Designing a minibinder against response regulator Rcp1

The target is the response regulator Rcp1 from Planctomycetota, possibly a single domain of it.

Target sequence: MTEQNATVLIVEDDEVDVELVTRGLKKRSLPFGIHAMTDGSTALEFMRRKMPTDEQQRLIVLLDLNMPRMNGHEFLAELRRDESLRKTIVFVLTTSSLEADRSQAYDNNVAGYFVKSNMDGLLDMLGIYADHVEFPSLSSAG

Starting binder, 65 residues: QREREYEALKKRFESFLAKLKALFEKYGIPELGAAEFDEQKAQVYEAEAARRGIDFTFEDYLKRQ

Structure prediction before any mutation:
């Protein structure tokens, strides 16, 4: 249950897109816990409660930029200001192909920027991450 | 024993970086931020090494190369 290497937190207000990402992760049989938040403010509250408990090296955020109330850039800026959350690994998955959005996201230290039409590239990258951040337990070491 | 575990972690880390490079080339992803990306992944491996009592840091890895 808590032995998974990482939890993927999807921050996305469009439930169809949440379903597509979730199905993509499950189809690849990736060993991630999956959690989805449809609002940036709620996602930050969730992370703040979870981070003191889990030592957060194992949380990966998939972030859409186009959200109501708190957009993805605002969410990312708040994340980087919070001393306990600022190292969180974030991948952007968004409809925006604007250079300004990509540049601003990288200025806030995202690990990657993917347009939703290239979702497979992001999911393939998460597969590589899953394969290499799962260290063998002593019970599985041969 | 510790030398063997260090080499296993080093090998996994190198394999991880090689696969990321190949993925970046496959999808035409810009390498902007690649150094920061490597640093983020090194932090994950350093934390896991610490849990196992293995002295592995990215700085020491780079010096050994």
């Amino acid at each position: 249950m808590t032995e998974q290497n990482a939890t993927v937190l999807i921050v996305e207000d469009d439930e169809v897109d949440v379903e597509l990402v979730t199905r993509g992760l499950k189809k690849r049989s990736l060993p991630f816990g999956i959690h989805a938040m449809t609002d940036g403010s709620t996602a930050l509250e969730f992370m703040r409660r979870k981070m003191p408990t889990d030592e957060q090296q194992r949380l990966i955020v998939l972030l859409d930029l186009n959200m109501p109330r708190m957009n993805g850039h605002e969410f990312l800026a708040e994340l980087r200001r919070d001393e306990s959350l600022r190292k969180t690994i974030v991948f952007v998955l968004t409809t925006s192909s604007l250079e300004a959005d990509r540049s601003q996201a990288y200025d806030n230290n995202v690990a990657g920027y993917f347009v939703k039409s290239n979702m497979d590239g992001l999911l393939d990258m998460l597969g590589i991450y899953a394969d290499h951040v799962e260290f063998p337990s002593l019970s599985s070491a041969g | 024993q510790r030398e063997r575990e260090y080499e296993a972690l080093k090998k996994r880390f190198e394999s991880f970086l090689a696969k990321l490079k190949a993925l970046f080339e496959k999808y035409g992803i810009p390498e902007l931020g690649a150094a920061e990306f490597d640093e983020q992944k090194a932090q994950v491996y350093e934390a896991e090494a610490a849990r196992r009592g293995i002295d592995f840091t990215f700085e020491d890895y780079l010096k050994r190369q």

Nothing here has been measured, and all structures and effects on binding are computed predictions.

The binder lays two helices against the target. On helix 1, Phe16, Lys19, Leu20, Leu23 and Phe24 cover a helical patch formed by the target's Met125, Ile128, Tyr129 and His132, while Tyr27 hydrogen-bonds to target Asp124. In the connecting loop, Ile29 and Leu32 meet target Phe114 and Tyr106. Helix 2 reaches target Gln57, Arg58 and the stretch around Phe135.

1. The candidate combines E36N and A47N on helix 2. Glu36 has no steady partner, and Ala47 rests on target Gln57. Set against the starting design, its predicted binding is about the same, so neither change is kept. The binder shifts, and the new amides hydrogen-bond to the target backbone at Val110 and Glu134. Two bonds to target His132 disappear, which may cancel the gain.

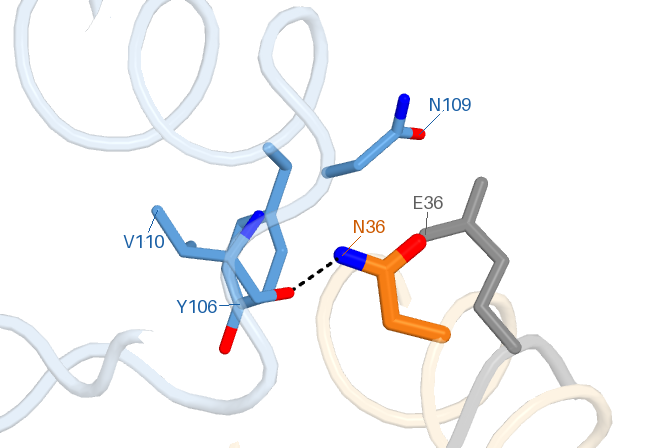
E36N near target Tyr106, Asn109 and Val110 (blue), with the old side chain (gray) overlaid on the pose of the new one (orange). Only one of the repeated predictions is pictured each time, with dashes for its possible hydrogen bonds; some don't hold up in repeat predictions, and the text doesn't count them.

2. P30I replaces a loop proline that grazes target Arg102, and K41F a helix 2 lysine that grazes target Tyr129. Predicted affinity declines. The binder cannot be placed reliably, so no contacts explain the loss.

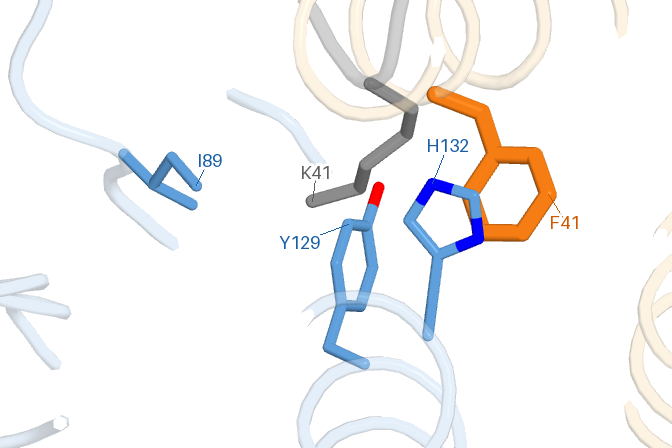
K41F beside target Ile89, Tyr129 and His132.

3. F16L replaces the ring lying on target Ile128, Tyr129 and His132, while Q40A shortens a helix 2 glutamine that brushes target Asn109 and Ala111. This candidate is a weaker predicted hit than the best design so far. Its pose is uncertain. Leucine may cover the patch less fully than phenylalanine, though the two changes cannot be separated.

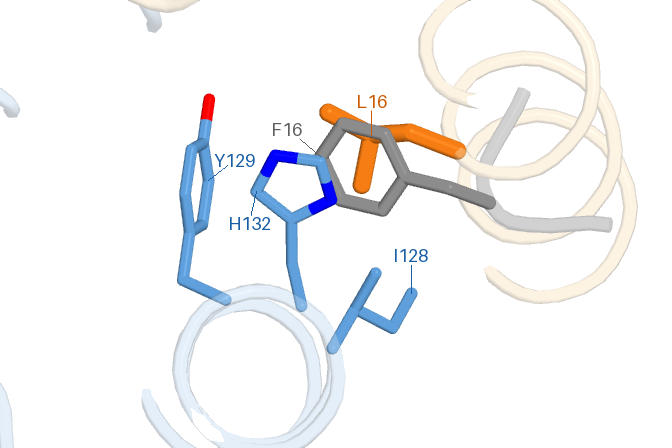
F16L beside target Ile128, Tyr129 and His132.

4. Q40K adds a positive charge near target Asn109 and Ala111, and K41E reverses one near target Tyr129, both at sites of light contact. Relative to the best design so far, they weaken the modelled association. No dependable pose emerges, and the cause remains open.

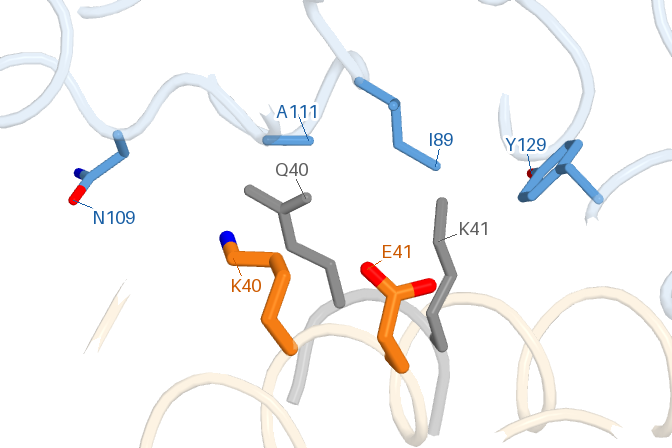
Q40K and K41E laid onto the earlier pose, with target Ile89, Asn109, Ala111 and Tyr129.

5. K19E and Y27R alter helix 1. Lys19 lies on target Ile128 and His132, and Tyr27 on target Asn118, Gly121 and Asp124. Compared with the best design so far, predicted binding is inferior. There is no trustworthy pose, but losing the tyrosine ring or lysine's long hydrocarbon stem could cost packing.

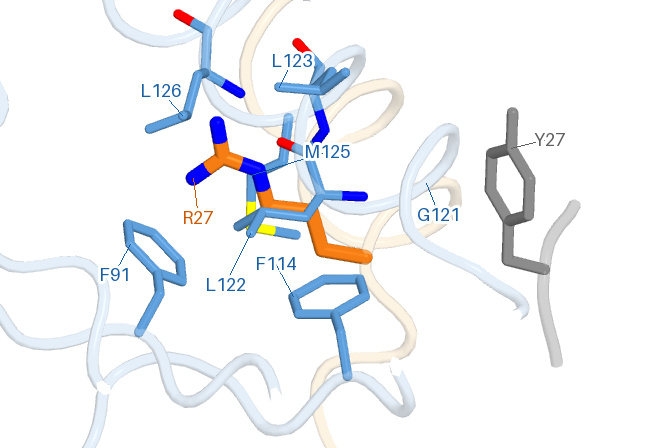
Y27R laid onto the earlier pose, with target residues including Phe114, Gly121 and Met125.

6. P30V changes the proline near target Arg102. E48V removes a helix 2 glutamate that forms a salt bridge with target Arg58 and touches target Phe135. Computed affinity falls, and the binder's placement is unresolved. Valine cannot pair with arginine's charge, which may contribute.

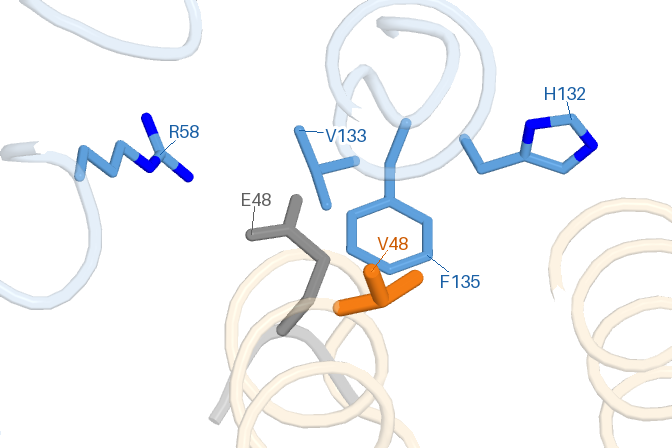
E48V laid onto the earlier pose, with target Arg58, His132, Val133 and Phe135.

7. P30N and E48L revisit those sites, near target Arg102 and Arg58, with an amide and a larger hydrophobic group. The predicted result is a weaker hit than the best design so far, again without a reliable pose. Both candidates lose the salt bridge, but both also lose the proline, so neither isolates a cause.

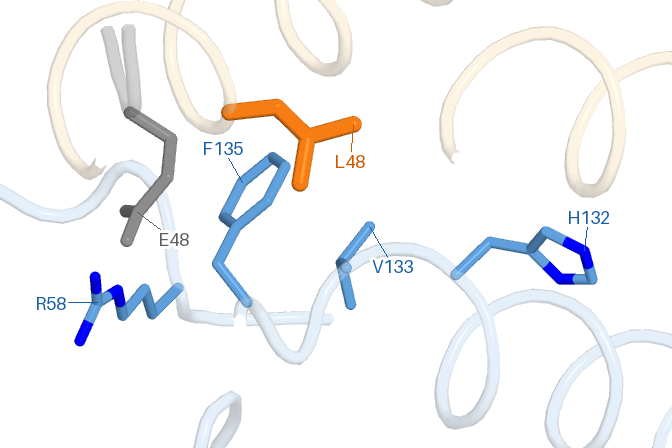
E48L laid onto the earlier pose, with target Arg58, His132, Val133 and Phe135.

8. L32P replaces the loop leucine on target Tyr106, and E36N neutralizes the glutamate that lacks a steady partner. Together they greatly strengthen the predicted association, and both are carried forward. Pro32 still meets target Tyr106, and Asn36 has no lasting contact. Elsewhere, binder Gln43 bonds to target Asn109, while binder Arg51 trades its like-charged neighbor, target Arg58, for the target's Glu134 backbone and Pro136. Proline may stiffen the loop and help seat helix 2, although neither change is tested alone.

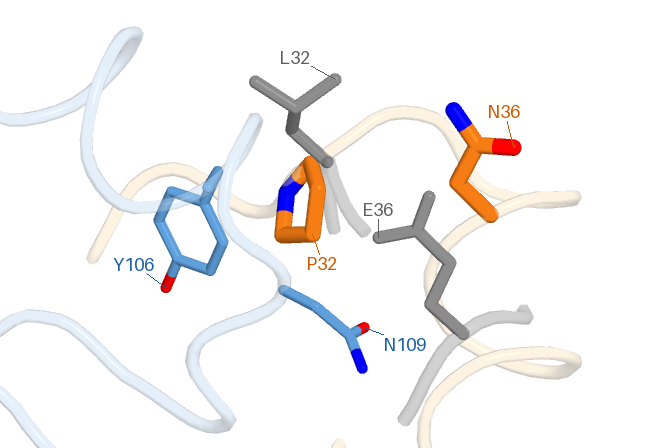
L32P and E36N beside target Tyr106 and Asn109.

9. K41L and R51K alter helix 2. Lys41 now bonds to the target's Ala111 backbone and Tyr129, while Arg51 holds target Glu134 and Pro136. Against the best design so far, modelled binding is far inferior. The binder shifts, and neither replacement keeps a steady contact. Leucine's side chain cannot hydrogen-bond, and lysine lacks arginine's broad, flat set of donors, so either could be responsible.

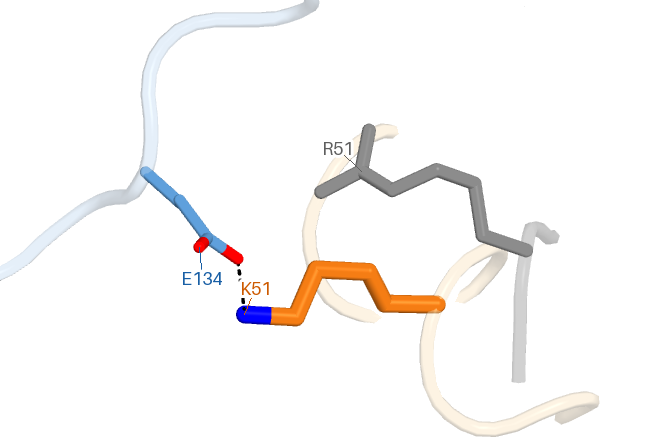
R51K near target Glu134, with the old binder laid onto the new pose.

10. F16Y adds a hydroxyl to the ring touching target Ile128, Tyr129, His132 and Val133, and P30L replaces the proline skimming target Arg102. Predicted affinity drops sharply. No pose is convincing, but a snug site may have no room or partner for the hydroxyl.

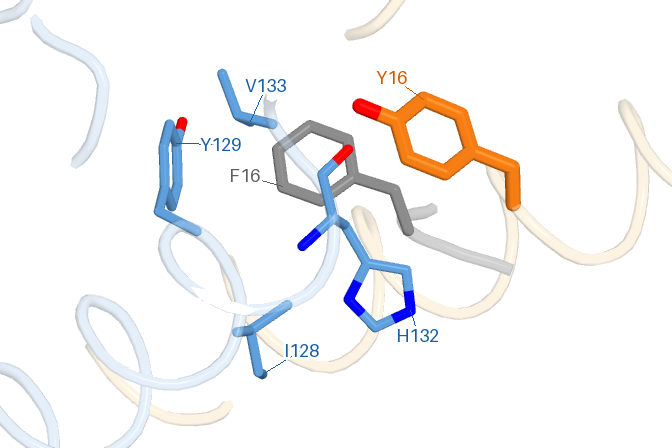
F16Y laid onto the earlier pose, with target Ile128, Tyr129, His132 and Val133.

11. A34S changes a loop alanine with no steady contact, and Q40F a glutamine that only brushes target Asn109, Val110 and Ala111. The candidate is a stronger predicted hit than the best design so far, and both changes are kept. In a shifted pose, Phe40 nestles among target Ile60, Ile89, Phe91, Met125 and Tyr129. Ser34 touches target Tyr106 and bonds to the target's Val110 backbone. Burying a ring in this hydrophobic pocket plausibly helps, as may the new bond.

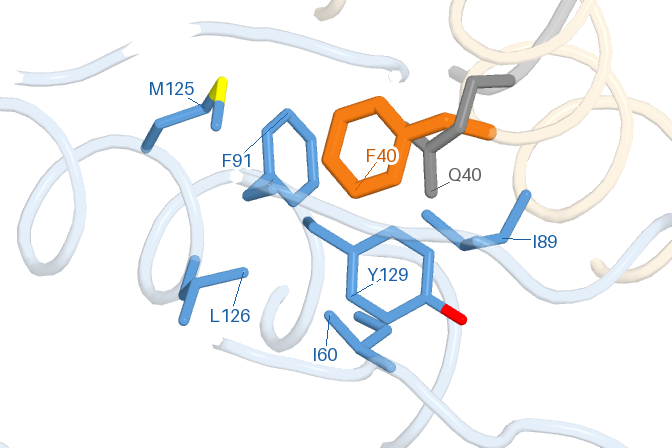
Q40F among target Ile60, Ile89, Phe91, Met125, Leu126 and Tyr129, with the old binder laid onto the new pose.

12. S15D and A35E add an acid to each helix. Ser15 now has no steady partner, and the backbone of Ala35 bonds to target Asn109. Predicted affinity holds steady, and neither is kept. Asp15 bonds to target His132, while Glu35 preserves the backbone bond, which needs no particular side chain.

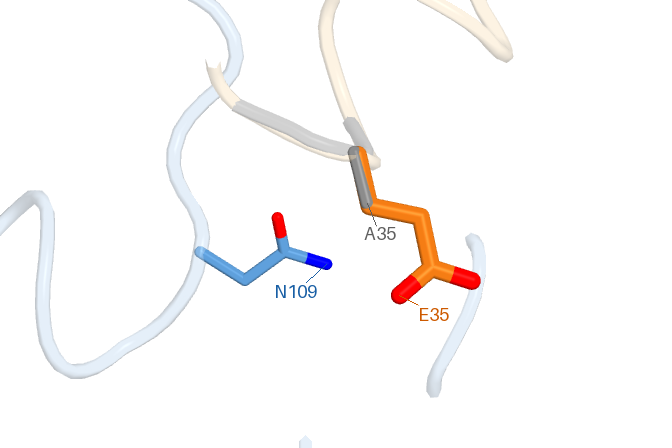
A35E beside target Asn109.

13. F16H replaces the ring on target Ile128 and His132, and S34F the serine at target Tyr106 and Val110. Next to the best design so far, computed binding is much poorer. The pose is undetermined. Histidine may be too polar for its patch, or phenylalanine too bulky for a site where serine offers a hydrogen bond.

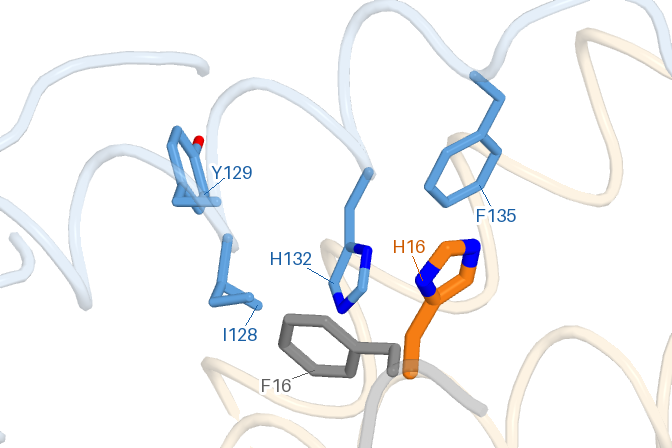
F16H beside target Ile128, Tyr129, His132 and Phe135.

14. S15D returns with P30E, at two positions now lacking steady contacts. Expected affinity is about unchanged, and the best design so far stays. Asp15 again bonds to target His132, perhaps only replacing bonds to water, and Glu30 finds no partner. Proline thus seems dispensable here, which casts suspicion on the changes paired with its earlier replacements.

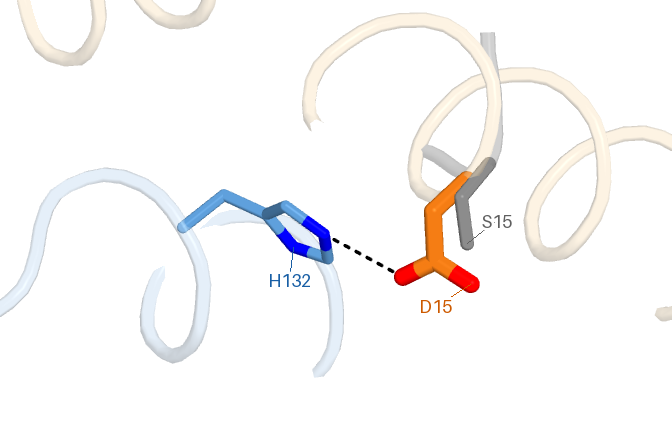
S15D beside target His132.

15. Q43L and R51Y alter helix 2. Gln43 now bonds to target Tyr129, while Arg51 bonds to the target backbone at His132 and Val133 and leans on target Pro136. This is a far weaker predicted hit than the best design so far. The binder sits differently, with Leu43 lacking steady contact and Tyr51 at target Asn118. The lost hydrogen bonds may have been holding helix 2 in register.

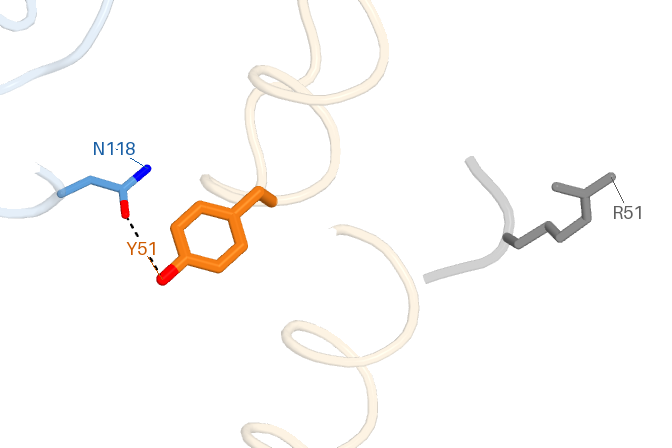
R51Y near target Asn118, with the old binder laid onto the new pose.

16. N36Q lengthens an asparagine that now bonds to target Arg80 and the target backbone at Lys87, Thr88, Val90 and Ala111. E48S shortens a glutamate that now only grazes target His132. The pair leaves the modelled association essentially unaltered and is not kept. Gln36 retains most of the network, and Ser48 and binder Arg12 engage target Glu134. Losses elsewhere, including binder Leu20 against target Met125, may offset these gains.

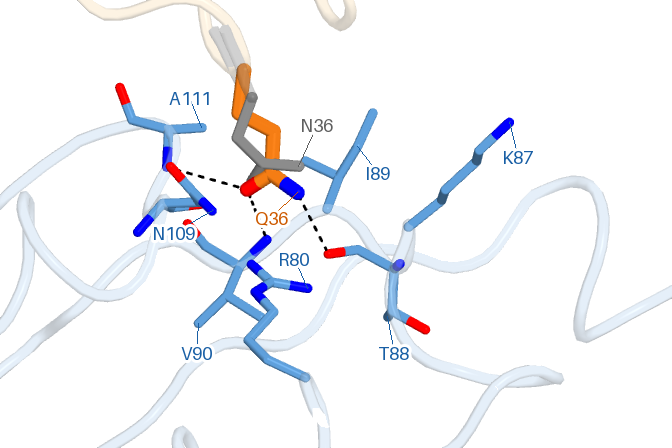
N36Q among target residues including Arg80, Lys87, Thr88, Val90 and Ala111.

The best design overall is candidate 11, carrying L32P, A34S, E36N and Q40F. It is predicted to bind far better than the start, and its interface is modelled with confidence.

Final sequence: QREREYEALKKRFESFLAKLKALFEKYGIPEPGSANFDEFKAQVYEAEAARRGIDFTFEDYLKRQ

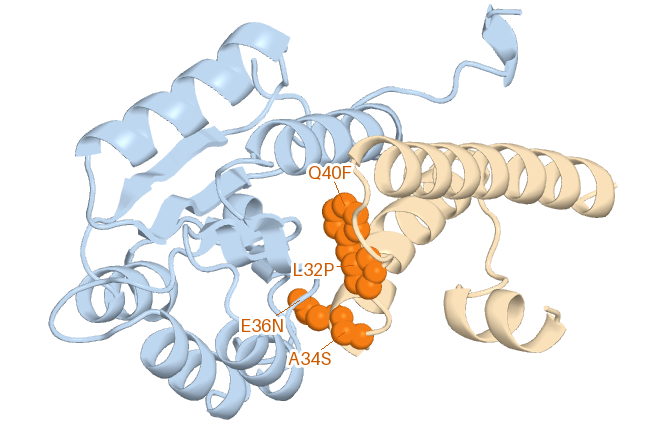
The final complex, with the target pale blue, the binder pale orange and the changed side chains as orange spheres.

For this target, the predictions favor hydrophobic packing bordered by hydrogen bonds. Binder Phe16, Leu20, Leu23 and Phe24 cover the target helix around Met125 and Ile128, with Tyr27 bonding to target Asp124, and an aromatic ring at binder position 40 fills the pocket by target Ile89 and Phe91. Around the binder's loop, they favor proline at 32, a small hydroxyl at 34 and an amide at 36, the last two bonding to target backbone. Binder Gln43 and Arg51 supply the polar anchors further along helix 2.

Because every change comes paired, the cautions are tentative. The predictions argue against replacing binder Phe16, even with another ring, putting bulk at 34, or substituting Lys41, Gln43 or Arg51. They also disfavor K19E together with Y27R, and show no clear benefit from extra acids at binder positions 15, 30 and 35.